Scientist: The target is a DUF2024 family protein from Pseudomonadaceae, possibly just one domain of it. Its sequence is: MEVKIFDTHVRTRDGRYLHFDVLVTEELGARAGEFARRWLAGRGIDEADISQGHCSYCHSEIATAEVAEAIRLHGHYILPLEGC

The binder is a nanobody, numbered sequentially along its chain, and it starts as: EVQLVESGGGVVQPGGSLRLSCAASGFTDSDRVMYWYRQAAGIERELIASIYSDDYTRYVDSVKGRFTISRDNSENTMYLQMNSLRAEDTGLYYCARAKSPYAATWGGPDDDLLYWGQGTLVTVSS

The predicted pose of the binder on its target:
Amino acid sequence: MEVKIFDTHVRTRDGRYLHFDVLVTEELGARAGEFARRWLAGRGIDEADISQGHCSYCHSEIATAEVAEAIRLHGHYILPLEGC
Amino acid sequence: EVQLVESGGGVVQPGGSLRLSCAASGFTDSDRVMYWYRQAAGIERELIASIYSDDYTRYVDSVKGRFTISRDNSENTMYLQMNSLRAEDTGLYYCARAKSPYAATWGGPDDDLLYWGQGTLVTVSS
Repeated sequence: MEVKIFDTHVRTRDGRYLHFDVLVTEELGARAGEFARRWLAGRGIDEADISQGHCSYCHSEIATAEVAEAIRLHGHYILPLEGC
Repeated sequence: EVQLVESGGGVVQPGGSLRLSCAASGFTDSDRVMYWYRQAAGIERELIASIYSDDYTRYVDSVKGRFTISRDNSENTMYLQMNSLRAEDTGLYYCARAKSPYAATWGGPDDDLLYWGQGTLVTVSS
């Protein structure tokens, strides 16, 4: 299974920094930013709390078994990298 | 060449309504997120509404329930219907469009990721 990796960087108005990836198949590439936003909302970070943030395509790779299972169940996978 | 032209700004009393338009030229694809930003005097430009390529919409809390973003892809035009306007809604309103497919941005402006219009002025005064 090939996945597209969307690199996501967020700074909050109170000075937090979050870096995470959103992994989706090509079919859901249009929704990567929404998946990122939903994940942030689930952590109590609303759009009003964000001073600057973006989510953009970085590269593709072959999914690990863990990533492939998450995509089968939920349509995406969030990989926390920093500040998460 | 990508161009975004806002229109529909003007002077309105509190409680009034305006409809802003953003006409886009130089592209026909619908795989880009589009945005409305506003800038009040002395404040940095702030994101207020987004419309995703599948017509999913997001709003900041201060405009939720009062403003509606929409898009007509056959006309390459985005709209902002603004109802129940308040004095704090006064400012320059900019439309913006993602430069890359499926890219999304939040918070302050990001010139590396967005094309910008020139802005249309909305004044809410009694």

Where does it sit?

Colleague: Between a target helix carrying Arg31, Glu34 and Arg37 and a target strand running from Ser51 to Cys55. The binder's CDR2 loop faces the helix, while CDR3 follows the strand and places Trp106 between the two. Both the structures and the verdicts on whether binding rises, falls or holds are computed, not measured.

Scientist: Taking that design as the baseline, does Tyr52Met with Ser53Asn weaken the binder's hold?

Colleague: Yes, the predicted hold is greatly reduced. Binder Tyr52 rests on target Gly33 and Glu34, while binder Ser53 only grazes target Ala30. The variant cannot be placed reliably. A flat ring may cover the helix at glycine better than flexible methionine does, but the trial doesn't separate the mutations.

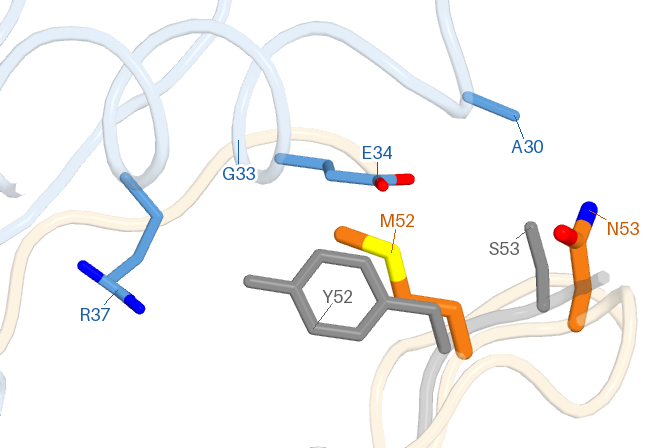
Tyr52Met and Ser53Asn are overlaid on the baseline pose, with old side chains gray, new ones orange, and target Ala30, Gly33, Glu34 and Arg37 blue. In every panel, a dashed line is a polar contact in that particular model; a bond that most other predictions lack is treated as absent in the text.

Scientist: What's the binding outcome of Tyr102Phe with Gly107Glu?

Colleague: A predicted reduction, with no dependable pose. Binder Tyr102 lies against target Phe6, Gly29 and Ala30, and binder Gly107 brushes target Ile50 and Ser51. Phenylalanine drops the hydroxyl, while glutamate adds bulk and charge where the loop may need flexibility. Either could be responsible.

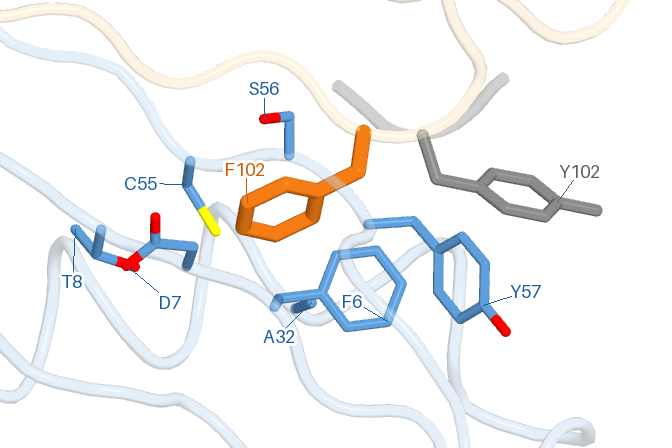
Tyr102Phe is overlaid on the baseline pose near target Phe6, Ala32 and Cys55.

Scientist: Hypothetically, would Tyr56Ile with Tyr102His make binding worse or better?

Colleague: Worse, by prediction. Binder Tyr56 leans on target Glu34, and isoleucine lacks its broad face. Histidine offers a smaller, more polar ring where binder Tyr102 meets target Phe6. Lost packing is plausible, though the new contacts are uncertain.

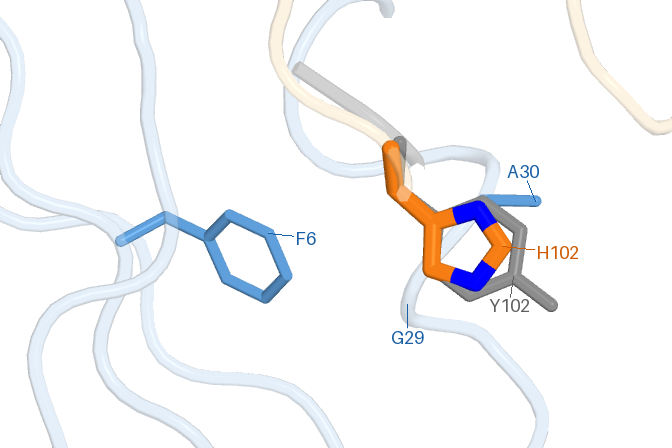
Tyr102His is shown with target Phe6, Gly29 and Ala30.

Scientist: Should Tyr52Arg with Tyr102Glu be considered a downgrade from the baseline?

Colleague: Yes, a predicted downgrade. Rings that contact the target helix give way to flexible, charged side chains, which may pack less well and cost more to remove from water. Without a trustworthy pose, that remains an inference.

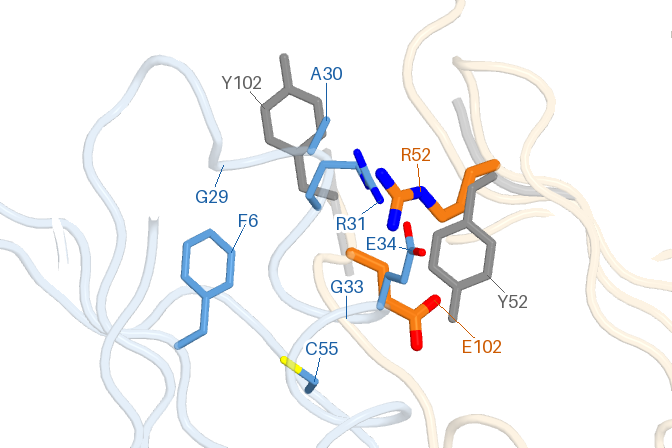
Tyr102Glu and Tyr52Arg are overlaid on the baseline pose near target Phe6, Ala30, Gly33 and Glu34.

Scientist: Would Arg58Tyr with Trp106Thr tighten or loosen the grip?

Colleague: Loosen it sharply in the prediction, leaving the placement unresolved. Binder Trp106 nestles among target Thr8, Val10, Ala36, Ile50 and their neighbours, and its backbone hydrogen-bonds to target Gly53. Threonine is probably too small to fill that pocket. Replacing binder Arg58 removes a positive charge beside target Arg37, but any relief fails to rescue the pair.

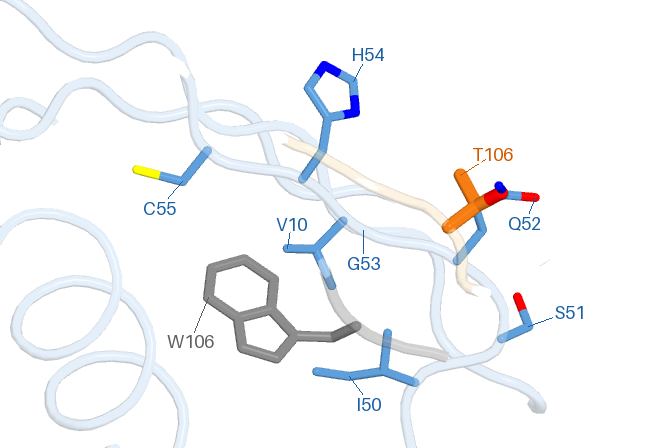
Trp106Thr is overlaid on the baseline pose near target Val10, Ile50, Gly53 and Cys55.

Scientist: Can I order Arg58Asp with Thr105Phe without worrying about losing binding?

Colleague: Yes, binding is expected to improve, and this becomes the baseline. Aspartate removes the like-charge pairing of binder Arg58 with target Arg37, although it now touches the similarly negative target Glu47. Binder position 105 only skims target Gly53 and His54, before and after.

CDR3 also shifts: binder Pro101 gains a backbone hydrogen bond to target Tyr57, and binder Tyr102 trades target Gly29 and Ala30 for His54 and Ser56. Charge relief may help, but neither mutation is tested alone.

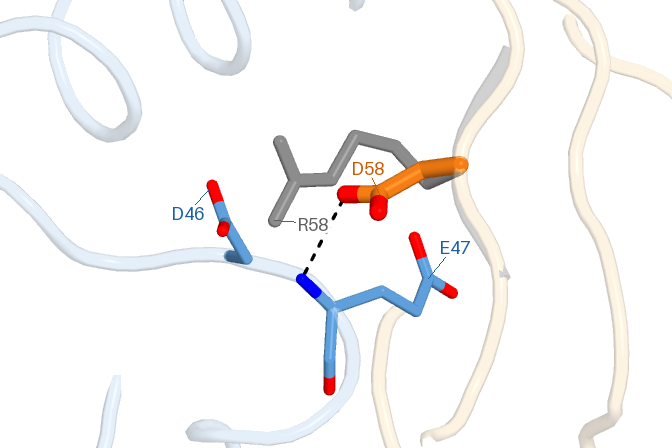
Arg58Asp is shown near target Asp46 and Glu47, with the old binder overlaid on the new pose.

Scientist: Does Tyr102Gly with Ala103Gly reduce the hold?

Colleague: Yes, the computed hold falls steeply, and no reliable pose emerges. Binder Ala103 sits against target Phe6 and Cys55, sharing a backbone hydrogen bond with the latter. The pair strips away its methyl group and the ring touching target His54 and Ser56. Consecutive glycines may also leave the loop too mobile.

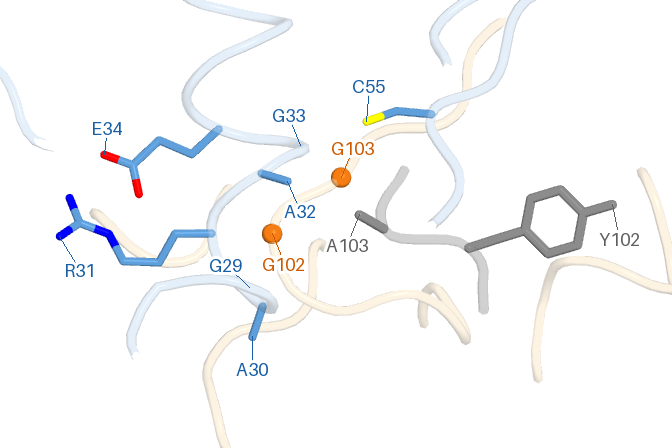
Tyr102Gly and Ala103Gly are overlaid on the baseline pose near target Ala30, Gly33 and Cys55.

Scientist: What's the outcome of Ala103Arg alone?

Colleague: A large predicted reduction. Alanine fits closely against target Phe6 and Cys55, so a long, charged side chain probably lacks room and may disturb the backbone pairing. Where the arginine would settle is unclear.

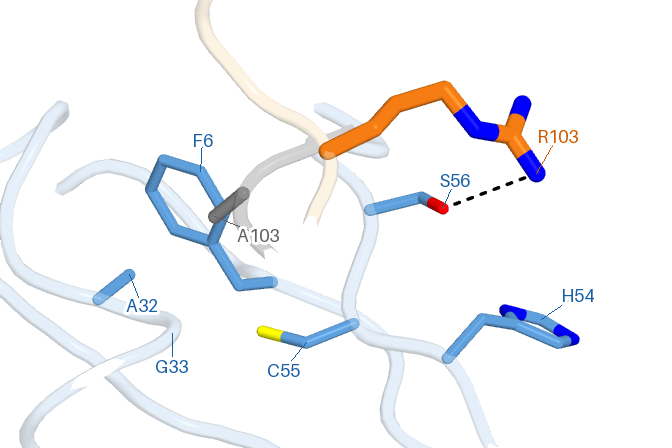
Ala103Arg is shown with target Phe6, His54, Cys55 and Ser56.

Scientist: Would Asp54Tyr with Gly107Phe make the binder worse or better?

Colleague: Much worse, as modelled. In this baseline, binder Asp54 forms a salt bridge with target Arg38, despite lying near target Glu34, and tyrosine cannot replace that charge. Binder Gly107 passes lightly along target Ile50 to Gln52, where a ring might crowd the loop. The variant's geometry is too uncertain to say which matters.

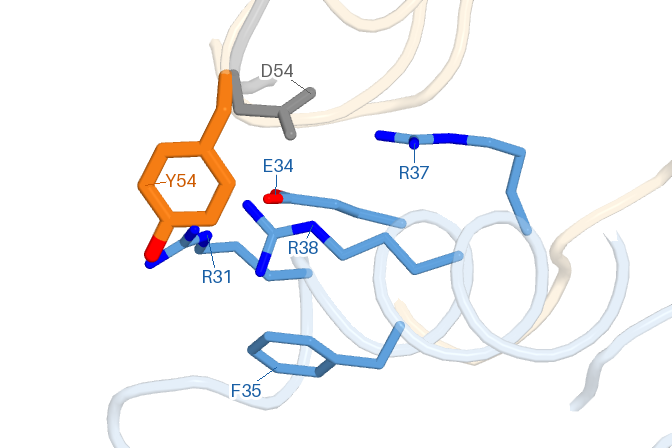
Asp54Tyr is overlaid on the baseline pose near target Arg31, Glu34 and Arg38.

Scientist: Is Tyr102Asp with Ala103Pro a downgrade?

Colleague: Yes, a severe predicted downgrade, without a credible pose. Proline has no backbone amide hydrogen and restricts the loop's shape, which could upset binder Ala103's pairing with target Cys55. Aspartate also gives up the aromatic contact with target His54 and Ser56.

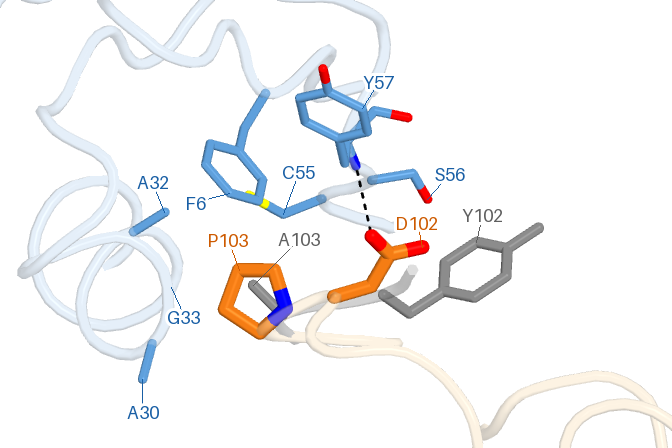
Ala103Pro and Tyr102Asp are shown with target Phe6, Cys55, Ser56 and Tyr57.

Scientist: Would Phe105Gln tighten or loosen the grip?

Colleague: Tighten it, according to the prediction, so Gln105 joins the baseline. Both side chains make only glancing contact with target Gly53 and His54, and glutamine also brushes target Gln52. Those contacts don't really explain the gain. A polar residue may simply suit this peripheral position better.

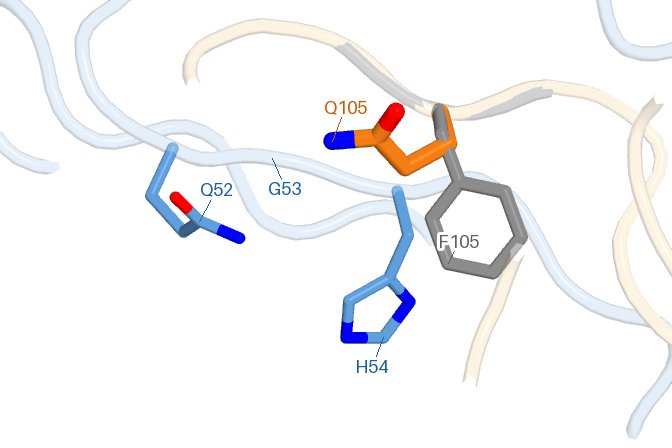
Phe105Gln is shown with target Gln52, Gly53 and His54.

Scientist: Can I order Tyr52Asp with Ser53Ala and expect to keep binding?

Colleague: No, predicted binding drops a long way. Binder Tyr52 now covers target Gly33, Glu34 and Arg37, and binder Ser53 hydrogen-bonds to that glutamate. The mutations remove both the ring and the serine hydroxyl, and may set one negative charge against another, although the resulting arrangement is unresolved.

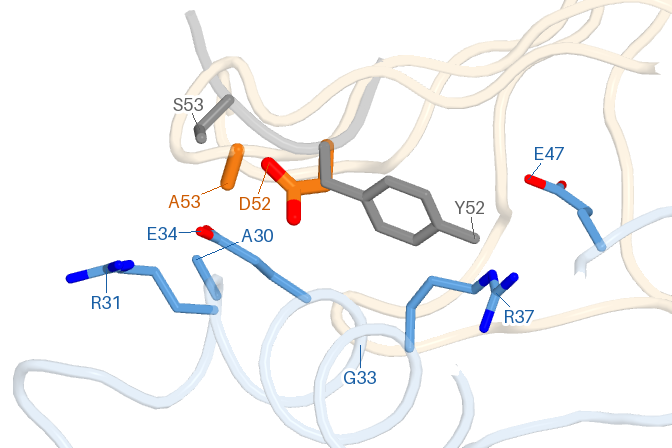
Tyr52Asp and Ser53Ala are overlaid on the baseline pose near target Gly33, Glu34 and Arg37.

Scientist: What's the binding outcome of Tyr102Gly with Asp110Leu?

Colleague: A predicted improvement, and both are carried forward. Binder position 102 gives up target His54 and Ser56 and instead makes backbone hydrogen bonds with target Ala30 and Gly33. Binder Asp110 hardly reaches target Gln52, whereas leucine lies against both Gln52 and His54.

Elsewhere, binder Val60 and Gly107 gain contacts with target Glu47, binder Pro101 moves from target Tyr57 to Ala30, and binder Ala103 loses its packing on target Phe6 and its bond to Cys55. The loop seems to reseat itself. Since Tyr102Gly fares poorly alongside Ala103Gly, its partner evidently matters, and leucine could be supplying the gain.

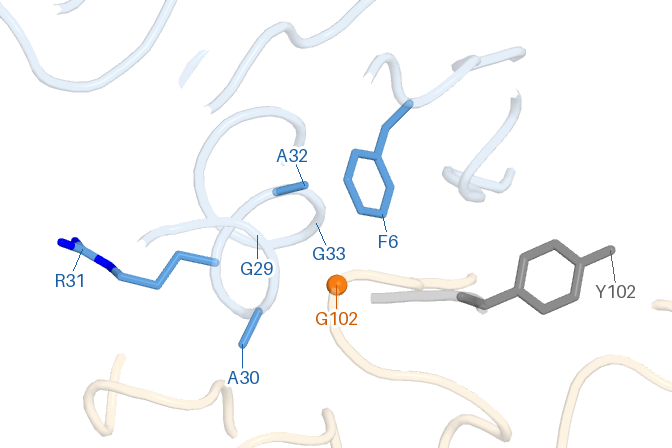
Tyr102Gly is shown near target Phe6, Ala30 and Gly33, with the old binder overlaid on the new pose.

Scientist: Does Trp106His weaken the hold?

Colleague: Yes, the predicted hold is far weaker, and the binder finds no convincing placement. Tryptophan reaches target Val10, Ala36, Leu40 and Ile50. Histidine is aromatic too, but smaller and more polar, so it probably leaves this largely hydrophobic pocket underfilled, as threonine would.

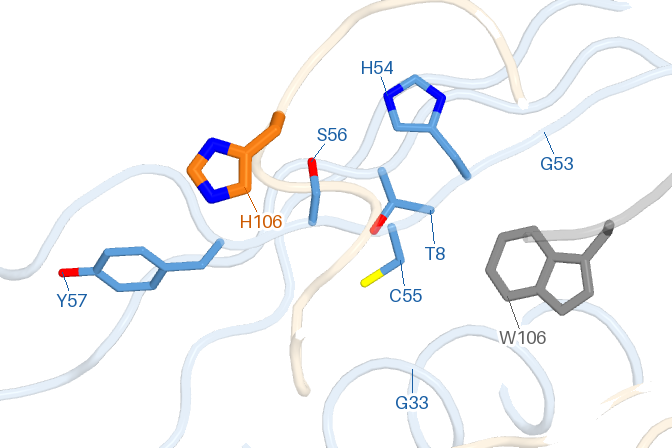
Trp106His is overlaid on the baseline pose near target Thr8, Gly33, Gly53 and Cys55.

Scientist: Hypothetically, would Ser53Asp with Gln105Thr be worse or better?

Colleague: Better, as computed, making this the baseline. Binder position 53 still only grazes target Ala30 and Arg31, and binder position 105 still skims target Gly53 and His54. Aspartate might attract that arginine from a distance, but the contacts themselves offer no explanation.

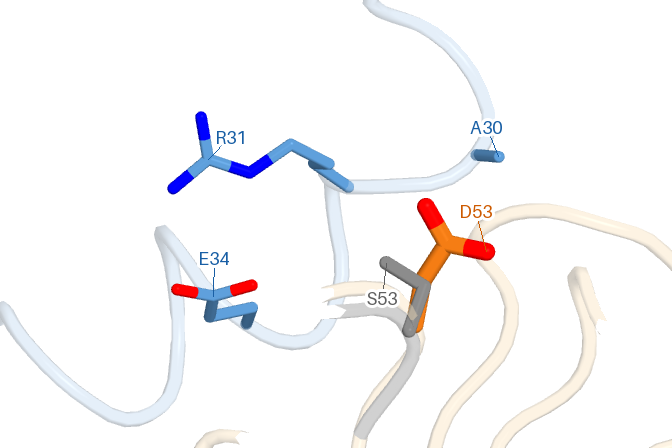
Ser53Asp is shown with target Ala30, Arg31 and Glu34.

Scientist: Should Tyr56Arg with Asp58Tyr count as a downgrade?

Colleague: Yes, a major one in the prediction. In the baseline, binder Tyr56 spreads across target Glu34, Arg37 and Arg38, and binder Asp58 forms a salt bridge with target Arg37. The new Arg56 bridges to target Glu47 but sits beside the positive target Arg37, while the new Tyr58 touches target Glu47 and Ala48.

Binder Tyr52 also leaves target Gly33 and Glu34 for Glu47, and binder Asp54 picks up a bridge to target Arg37. The new salt bridges apparently don't repay what is lost along the helix.

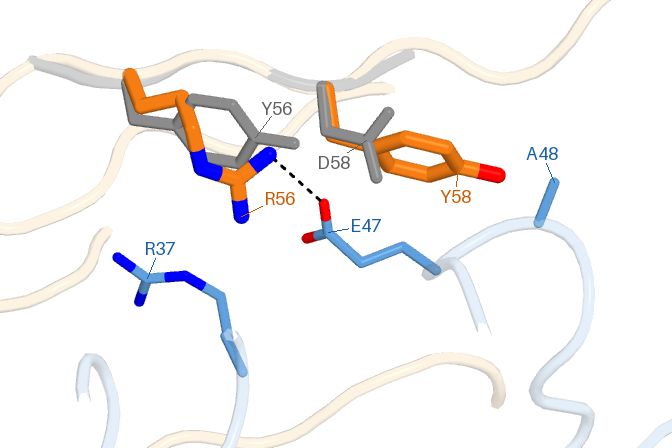
Tyr56Arg and Asp58Tyr are shown near target Arg37, Glu47 and Ala48, with the old binder overlaid on the new pose.

Scientist: Which design comes out best overall?

Colleague: The one carrying Ser53Asp, Arg58Asp, Tyr102Gly and Asp110Leu, with position 105 back at threonine. Its predicted binding is far better than the start's, and its interface is modelled with confidence. Its sequence is: EVQLVESGGGVVQPGGSLRLSCAASGFTDSDRVMYWYRQAAGIERELIASIYDDDYTDYVDSVKGRFTISRDNSENTMYLQMNSLRAEDTGLYYCARAKSPGAATWGGPLDDLLYWGQGTLVTVSS

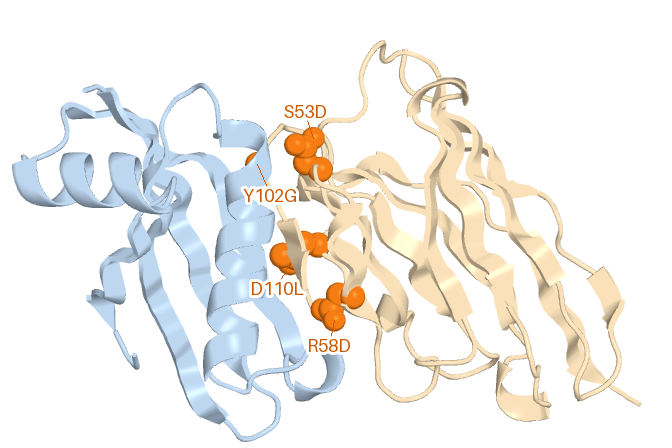
The whole final complex shows the target in pale blue and the binder in pale orange, with side chains that differ from the start as orange spheres.

Scientist: So what does this target want from a binder?

Colleague: The predictions favor tryptophan at binder position 106, filling the pocket between helix and strand. Around it, the backbones of binder Ala104, Trp106 and Gly108 pair with target Cys55, Gly53 and Ser51, while binder Leu110 and Leu113 cover target His54. Within CDR3, they favor alanine at 103 and a polar residue at 105. Support for glycine at 102 and 107 comes only from paired mutations.

In CDR2, they favor Tyr52 and Tyr56 lying on the helix, with Asp54 and Asp58 meeting target Arg31 and Arg37, though that evidence is paired too. They argue against shrinking binder Trp106, putting a bulky charged residue at binder position 103, or trading the CDR2 tyrosines for charges, even when new salt bridges appear.